One tyrosine stands out on this target. It sits on a helix, and the heavy chain of the starting antibody crowds around it from two loops. The target is a putative addiction module antidote protein from Piscirickettsiaceae, and the binder is an antibody Fv, made of VH and VL. Everything here is computed, structures and outcomes alike: a shift in binding is a forecast, and nobody measured it.

Target: MKTKPYNPFDHLLNRDEISEYLTAAIEDDDPTVFITALGHVIRHKGVAATAKESGLNRESLYKFISGKTKPQWNTVSKLTHSMGVKLTASM

Starting design, VH then VL: VH: EVQLQQSGTVLARPGASVKMSCEASGYTFIPDFAHWLKKRPGQGLEWIGTILLFIGLSSYNQRFKGKAKLTAVTSTSTAYMELSSLTNEDSAVYYCTRMKLYDDGIWVFDYWGQGTTLTVSS VL: DIQMTQTTSSLSASLGDRVTISCRASQDIYGYLTWYQQKPDGTVKLLIYYTSKLQSGVPSRFSGSGSGTDYSLTISNLEQEDVANYFCQQAKYEPLTFGGGTKLEIK

Predicted starting complex, target first:
């Protein structure tokens, strides 16, 4: 039987698709949209790998991906840097 | 309040194509998915596929590859489904739904459109 | 594909009754089982997710249980507004699949 675990983000396997998704999320007026989207990407990539690369403990990371906390910028910065996500500003 | 408004009843002939719509309102761009489902009389619902509204990225149930094409227009928060090469087996009620990740890591369909009835007859 | 089976297609009961609707998966779905209510006018609502967790706004007389391949929805103290079609859905494996539904009527 060839059944595959359901994950709607299976199409987010390359940098361009992840980048497009996160860009759309950060442009939303609601700042929690980006946090939610980033949480989905972390869950897709793997919590253990993300914790190792970011230096955040797993407990903090689970709180982040739950979507129920308002993370400090330091946490968001560590995650984006470790994941190779570059945020840019323009005027 | 979240609402999914679907386009009206469609009458079509075998071999034709149809495009139906699902307009979302009551929320702005969120990083969640829209899905399409098929309901024929006397049968359970069938999952057709999913589309990520932000960027129009879609995936399909293997049974519907080549039959269904999902697209989205983000500026109007509208998802579309085109069904091609229609047969009488495509006669059904089609639902669009929103999918959201809940706390326990389960994806659920939390809001549903009213359904679009397609009748294919010669 | 995971087949979801609801062997009872219709069920008739009296106001105030306790009814149980069964749903069986063709393989273990590890509690990834969701219940939906479809009213006669066609509107669909989420009732219960992850086997037993109640969606916000759903009356506490609805409950869910089960594990492995066998799951059930229980409605206590049946009310007239509960006349509906109830169907289950597995959310563990692609493709997502649904039960055929159980129509509940009041005598």
């Amino acid at each position: 039987m060839k059944t595959k675990p359901y994950n709607p983000f299976d199409h987010l396997l390359n940098r361009d698709e992840i980048s497009e998704y996160l860009t759309a999320a950060i442009e939303d007026d609601d700042p929690t949209v980006f946090i939610t989207a980033l949480g989905h990407v972390i869950r897709h990539k793997g919590v253990a790998a993300t914790a190792k690369e970011s230096g955040l403990n797993r407990e903090s990371l689970y709180k982040f991906i739950s979507g129920k906390t308002k993370p400090q910028w330091n946490t968001v910065s560590k995650l984006t840097h470790s994941m190779g996500v570059k945020l840019t500003a323009s005027m | 309040e979240v609402q999914l408004q679907q386009s009206g009843t469609v009458l079509a002939r075998p071999g034709a194509s149809v495009k139906m719509s699902c307009e979302a309102s009551g929320y702005t761009f969120i990083p969640d998915f829209a899905h399409w489902l098929k309901k024929r009389p006397g049968q359970g619902l069938e999952w057709i596929g999913t589309i990520l509204l932000f960027i129009g990225l879609s995936s399909y149930n293997q049974r519907f590859k080549g039959k269904a094409k999902l697209t989205a227009v983000t500026s109007t928060s509208t998802a579309y489904m085109e069904l091609s090469s229609l047969t009488n087996e495509d006669s059904a009620v089609y639902y669009c739904t929103r999918m959201k990740l809940y706390d326990d890591g389960i994806w659920v369909f939390d809001y549903w459109g009213q359904g679009t009835t397609l009748t294919v007859s010669s | 594909d995971i087949q979801m089976t609801q062997t009872t297609s219709s069920l008739s009961a009296s106001l105030g009754d306790r009814v149980t609707i069964s749903c069986r998966a063709s393989q273990d779905i590890y509690g990834y089982l969701t219940w939906y209510q479809q009213k006669p006018d066609g509107t669909v609502k989420l009732l219960i997710y992850y086997t037993s967790k109640l969606q916000s706004g759903v009356p506490s007389r609805f409950s869910g249980s089960g594990s492995g391949t066998d799951y059930s929805l229980t409605i206590s103290n049946l009310e007239q507004e509960d006349v509906a079609n109830y169907f289950c859905q597995q959310a563990k494996y692609e493709p997502l699949t649904f039960g055929g539904g159980t129509k509940l009527e009041i005598k």

Numbering simply runs along each chain as shown. The tyrosine is target Tyr21, met by VH Pro31 in CDR-H1 and by Leu52, Phe54 and Ile55 in CDR-H2. A second tyrosine, target Tyr6, lies in a loop between VH CDR-H3 and VL CDR-L3. Each round below was compared with the running best, which at first was the starting design.

## Round 1: VH P31L + VH S58D + VL L96N

QC pass | mut VH P31L + VH S58D + VL L96N | predicted affinity flag: FLAT. The start remained the running best. VH Pro31 had made a backbone hydrogen bond to target Tyr21 and lain against Tyr21, Thr36 and Ala37. Leu31 gave up the bond and Tyr21 but reached Val33. Asp58 only grazed target Leu12, and VL Asn96 kept its contact with Tyr6. Greasy contact from leucine may have offset the lost bond.

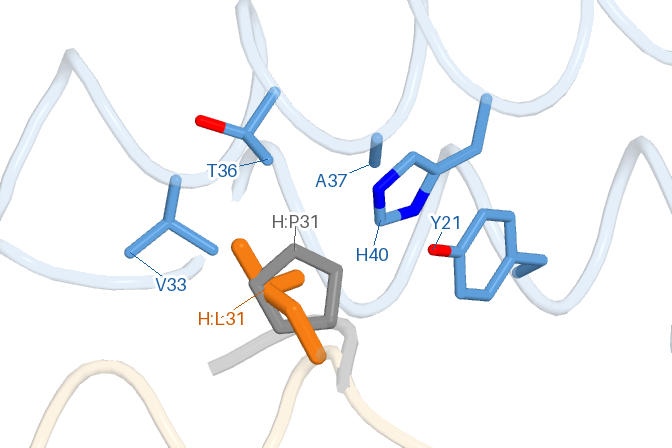
VH P31L with target Tyr21, Val33, Thr36, Ala37 and His40; the old side chain is gray, the new one orange and the target's residues blue. Each close-up shows one of several predicted models, with close polar atoms joined by dashes; the text counts only contacts that most of the models share.

## Round 2: VH L52Y + VH D103S + VL L96F

Versus the running best, VH L52Y + VH D103S + VL L96F was predicted to bind worse, so it was dropped. VH Leu52 in CDR-H2 had rested on target Tyr21, VH Asp103 had skimmed Lys68, and VL Leu96 had covered Tyr6. The model could not place the new variant with any confidence, so there are no new contacts to reason from, and the three swaps can't be separated here.

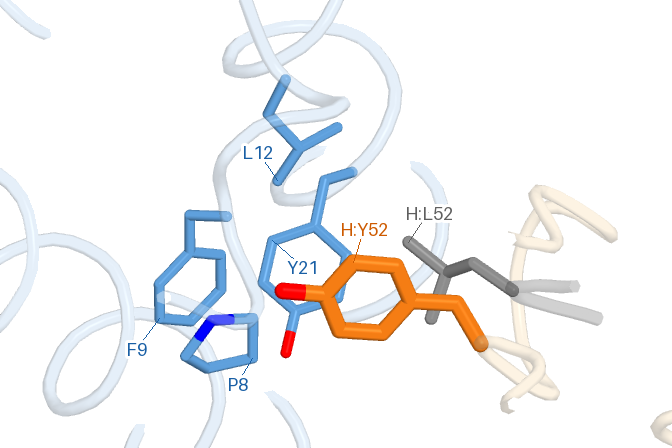
VH L52Y with target Pro8, Phe9, Leu12 and Tyr21.

## Round 3: VH P31L + VH L52F + VH F54I

Predicted binding strength for the VH P31L + L52F + F54I variant seemed level with the running best, which stayed put. Phe52 touched target Phe9, Leu12 and Tyr21, where Leu52 had only Tyr21. Ile54 kept Tyr21 and Ala24 but lost Ala25 and Val33. Leu31 lost the backbone bond to Tyr21, and VL Lys92 lost its backbone pairing with Tyr6. VH Trp107 gained a hydrogen bond to Asn7. All three new side chains are hydrophobic, which probably helped the surface tolerate them.

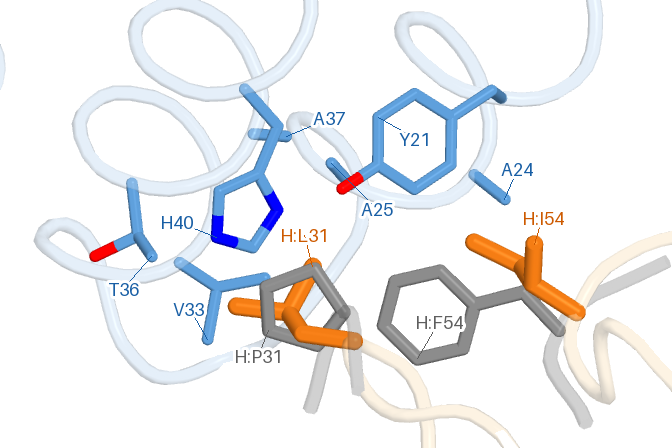
VH P31L and F54I with target Tyr21, Ala24, Ala25, Val33, Thr36, Ala37 and His40.

## Round 4: VL Q27L

The predicted binding outcome for VL Q27L, with the running best as the point of comparison, was a wash, and the swap was not kept. Residue 27 is in CDR-L1, at the rim. Glutamine had just brushed target Thr3, and leucine did the same. With so little contact either way, the side chain's polarity probably had little to act on.

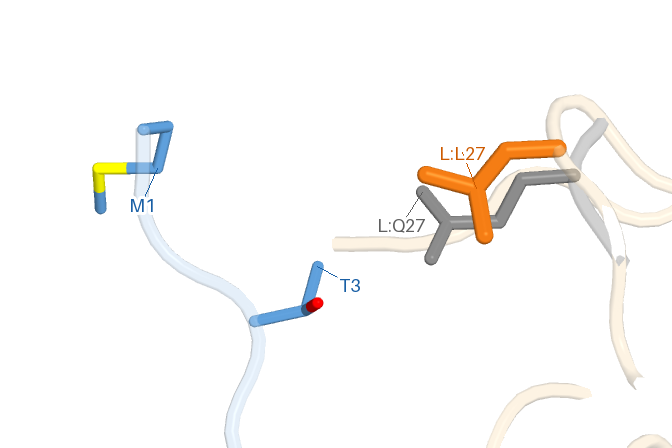
VL Q27L with target Met1 and Thr3.

## Round 5: VH L52T

With VH L52T applied to the binder, binding was predicted to go down, and the running best was unchanged. Leu52 had lain against target Tyr21. Threonine is smaller and more polar, so it probably offers that ring a poorer surface. That is chemistry rather than an observed contact, because the model gave no trustworthy placement for this variant.

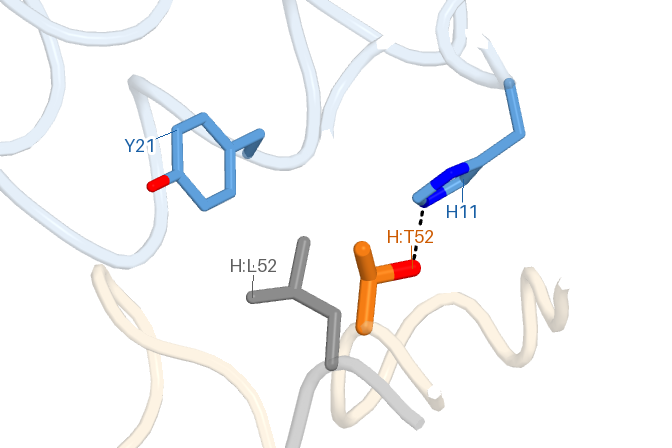
VH L52T with target His11 and Tyr21.

## Round 6: VH P31Y + VH F54Y + VL Y93T

QC pass | mut VH P31Y + VH F54Y + VL Y93T | predicted affinity flag: FLAT. None of it was carried forward. Tyr31 lost the backbone bond to target Tyr21 and leaned on Val33 instead. Phe54 had covered Tyr21, Ala24, Ala25 and Val33, while Tyr54 merely grazed Asp28. VL Thr93 gave up Thr3 and Pro5 and skimmed Tyr6. New contacts from VH His35 to Tyr6 and VH Ile106 to Pro5 may have made up part of the loss.

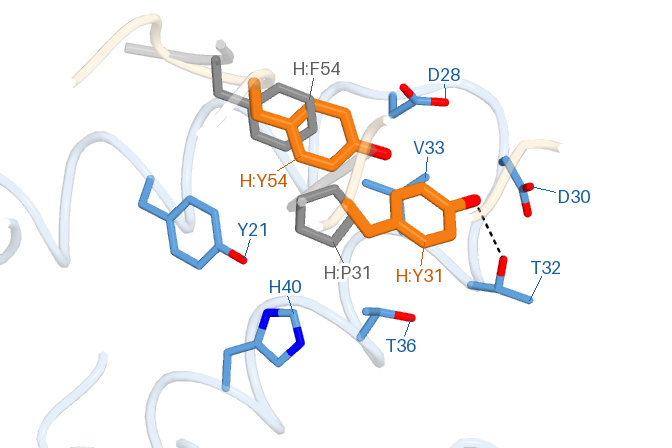
VH P31Y and F54Y with target Tyr21, Asp28, Asp30, Thr32, Val33, Thr36 and His40.

## Round 7: VH L52Y

Versus the running best, VH L52Y was predicted to bind worse, and the start still led. This is the CDR-H2 swap from round 2 on its own, so it was enough to cost predicted binding without its two partners. Leucine's contact with target Tyr21 had no reliable replacement in the model. Phe52 held level in round 3, albeit in company, so tyrosine's added polarity is a likelier culprit than its ring.

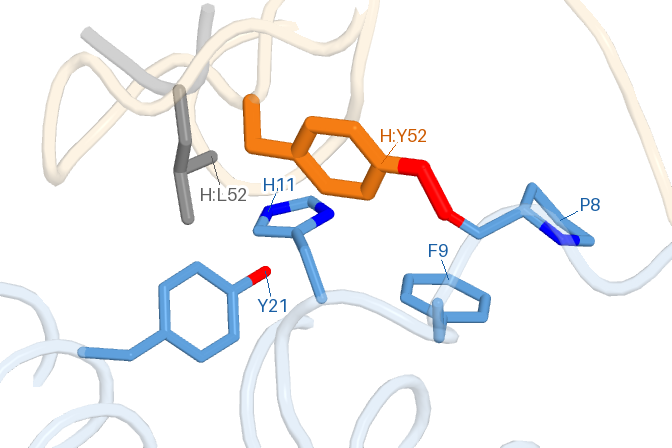
VH L52Y with target Pro8, Phe9, His11 and Tyr21.

## Round 8: VH W107L

Predicted binding strength for the VH W107L variant seemed level with the running best, which was retained. Trp107 in CDR-H3 had spread over target Tyr6, Pro8, Phe9 and His40. Leu107 covered only Asn7 and Pro8. Nearby, VH Ile106 picked up Pro5, and the VL Tyr32 side chain formed a hydrogen bond to the backbone of Thr3. Those additions may have balanced the smaller side chain.

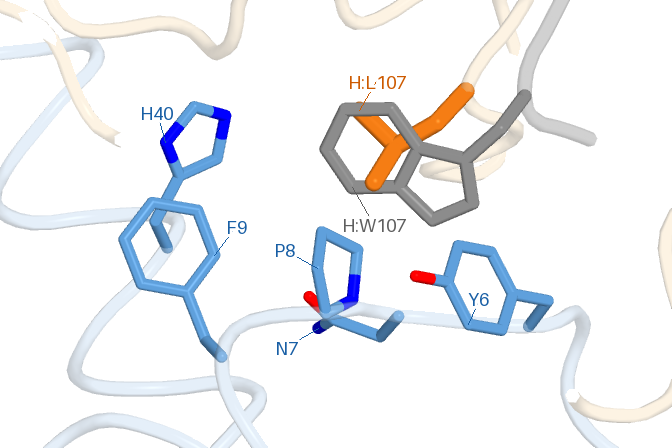
VH W107L with target Tyr6, Asn7, Pro8, Phe9 and His40.

## Round 9: VH P31H + VH F33Y + VH I55T

The predicted binding outcome for VH P31H + F33Y + I55T, with the running best as the point of comparison, was a loss, so all three were discarded. Pro31 had served target Tyr21, Thr36 and Ala37; Phe33 had covered Pro8 and Phe9; Ile55 had touched Glu20 and Tyr21. Each swap added polarity to a largely greasy contact, which may be the trouble. The model settled on no dependable pose, and nothing shows which swap mattered.

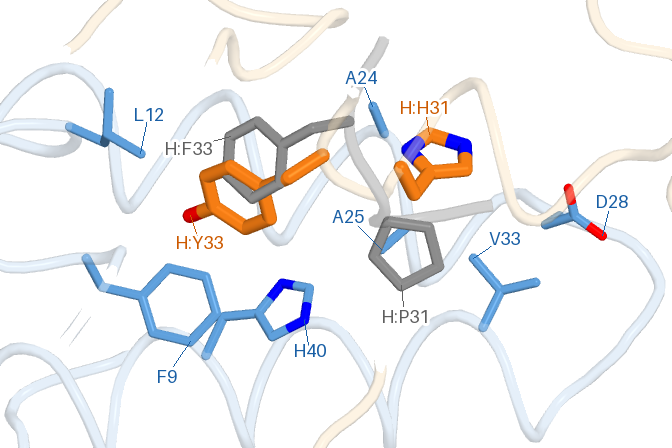
VH P31H and F33Y with target Phe9, Leu12, Ala24, Ala25, Asp28, Val33 and His40.

## Round 10: VH H35I + VL K92V + VL E94Y

With VH H35I + VL K92V + VL E94Y applied to the binder, binding was predicted to stay flat, and the start remained the one to beat. VL Glu94 had paired with target Lys4 through both backbone and charge; Tyr94 lost that but touched Tyr6 and His11. Val92 lost the backbone bond to Tyr6. VH Ile35 made no lasting contact. Tyr94's aromatic contacts may have paid for the missing salt bridge.

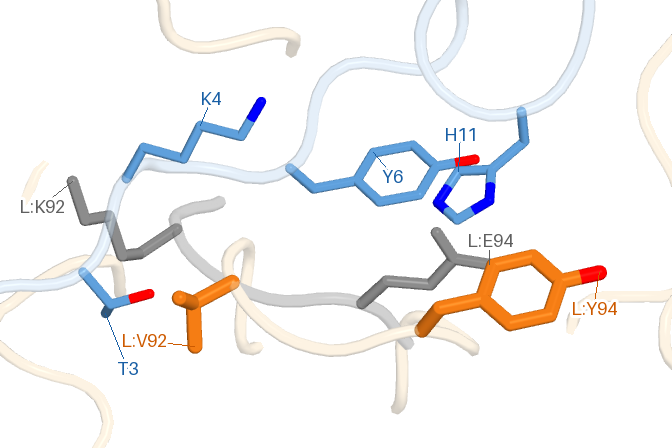
VL E94Y and K92V with target Thr3, Lys4, Tyr6 and His11.

## Round 11: VH D103E

QC pass | mut VH D103E | predicted affinity flag: FLAT. The running best did not change. Asp103 in CDR-H3 had only skimmed target Lys68. Glutamate carries the same charge on a longer side chain, and it formed a salt bridge there. The extra pairing brought no predicted benefit, perhaps because it lies away from the main contact surface.

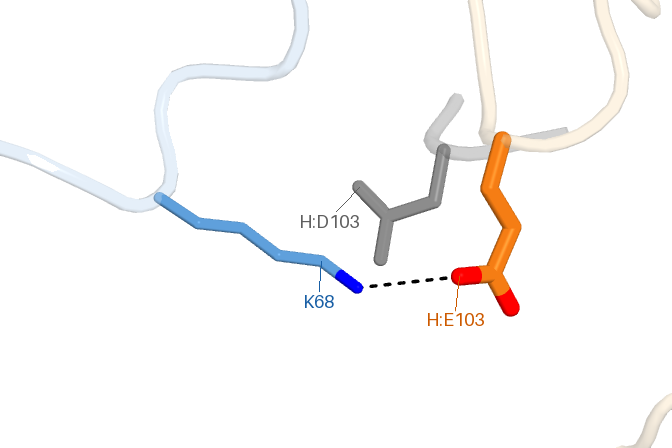
VH D103E with target Lys68.

## Round 12: VH P31Y

Versus the running best, VH P31Y was predicted to bind worse, and it was left behind. Proline's backbone bond to target Tyr21 and its contacts with Tyr21, Thr36 and Ala37 had no confident successor. Bulk may be part of it, but the same tyrosine held level in round 6 alongside two other swaps. The contacts don't explain that difference.

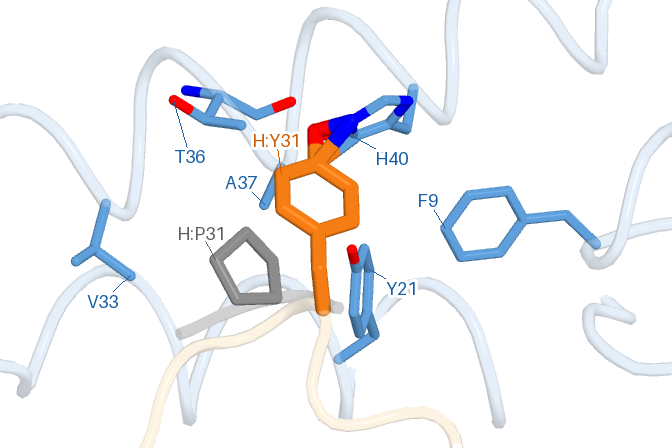
VH P31Y with target Phe9, Tyr21, Val33, Thr36, Ala37 and His40.

## Round 13: VH F54N

Predicted binding strength for the VH F54N variant seemed level with the running best, so the start stayed on. Phe54 had covered target Tyr21, Ala24, Ala25 and Val33. Asn54 kept Tyr21 and Ala24, and its side chain added a hydrogen bond to the backbone of Tyr21. VH Leu52 also reached Leu12. The new polar bond may have offset the lost greasy contact.

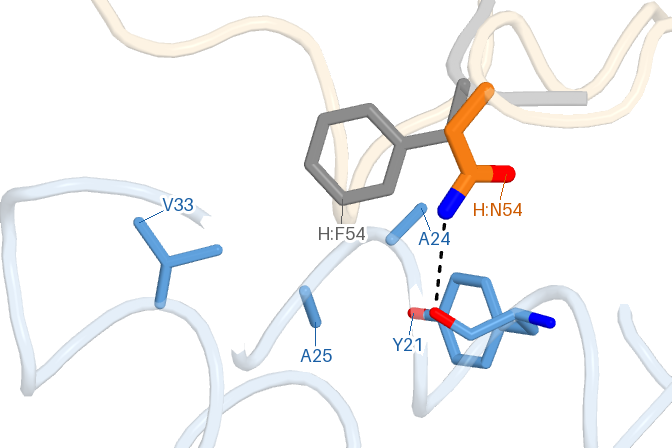
VH F54N with target Tyr21, Ala24, Ala25 and Val33.

## Round 14: VL K92L

The predicted binding outcome for VL K92L, with the running best as the point of comparison, was a gain, and this became the new running best. Leu92 kept the backbone pairing with target Tyr6. VL Tyr32 gained contact with Thr3 and a side-chain bond to its backbone, while VH Ile106 reached Pro5. Similar extras appeared in rounds that came out level, so they don't settle the matter. Removing a positive charge near target Lys4 may have helped.

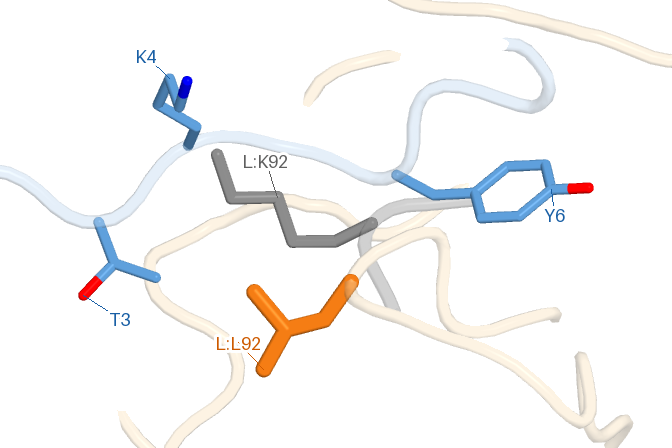
VL K92L with target Thr3, Lys4 and Tyr6.

## Round 15: VH F29D + VH P31A + VL Y93E

With VH F29D + VH P31A + VL Y93E added to the K92L design, binding was predicted to go up, and all three were kept. Phe29 had touched target Thr36; Asp29 made no lasting contact. Ala31 dropped the Tyr21 bond and met Phe9 and His40, while neighbouring VH Ile30 took over the backbone bond and touched Tyr21 and Thr36. VL Glu93, like Tyr93 before it, just grazed Tyr6. Small alanine may have let the loop resettle, but no single swap can claim the gain.

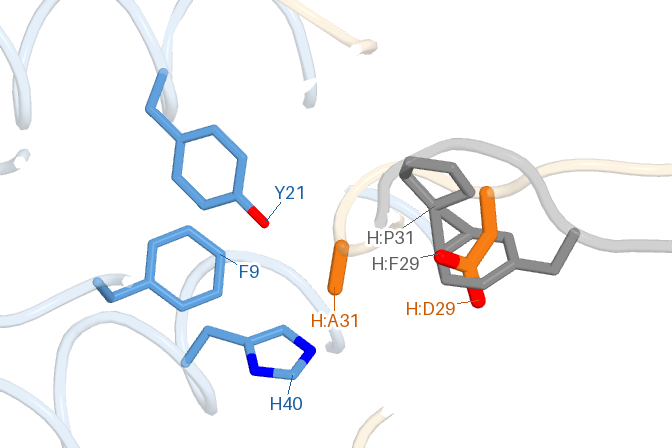
VH P31A and F29D with target Phe9, Tyr21 and His40, the old binder laid onto the new pose.

## Where it ended up

The overall best was the round 15 design, carrying VH F29D + P31A and VL K92L + Y93E. It was predicted to bind far better than the start, with moderate confidence in the modelled interface.

Final design, VH then VL: VH: EVQLQQSGTVLARPGASVKMSCEASGYTDIADFAHWLKKRPGQGLEWIGTILLFIGLSSYNQRFKGKAKLTAVTSTSTAYMELSSLTNEDSAVYYCTRMKLYDDGIWVFDYWGQGTTLTVSS VL: DIQMTQTTSSLSASLGDRVTISCRASQDIYGYLTWYQQKPDGTVKLLIYYTSKLQSGVPSRFSGSGSGTDYSLTISNLEQEDVANYFCQQALEEPLTFGGGTKLEIK

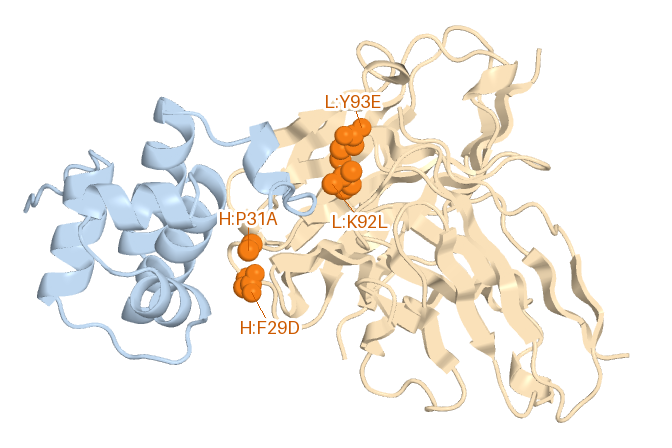
The whole final complex, target pale blue and binder pale orange, with the side chains that differ from the start as orange spheres.

## What this target wants from a binder

The predictions favor a greasy VH surface around target Tyr21. VH 52 gave the clearest lesson: keep leucine, since threonine and tyrosine each lost on their own. Phenylalanine held level there, though only in company. VH 54 was forgiving: asparagine held level alone, as did isoleucine and tyrosine in combinations.

At VH 31, alanine belongs to the best design, but its own share is unknown. Leucine was tolerated in combinations, while tyrosine alone is best avoided. A backbone bond to Tyr21 looks worth having, and in the final model VH Ile30 supplies it. Phe33 and Ile55 are sensible to leave hydrophobic, on the weaker evidence of one losing trio.

Around target Tyr6, the predictions favor leucine at VL 92, with its backbone pairing intact. VL 94 can apparently change from glutamate to tyrosine, at least in company. VH Trp107 offers broad contact, yet leucine held level. At the rim, VL 27 and VH 103 gave nothing back, so effort is better spent at the center.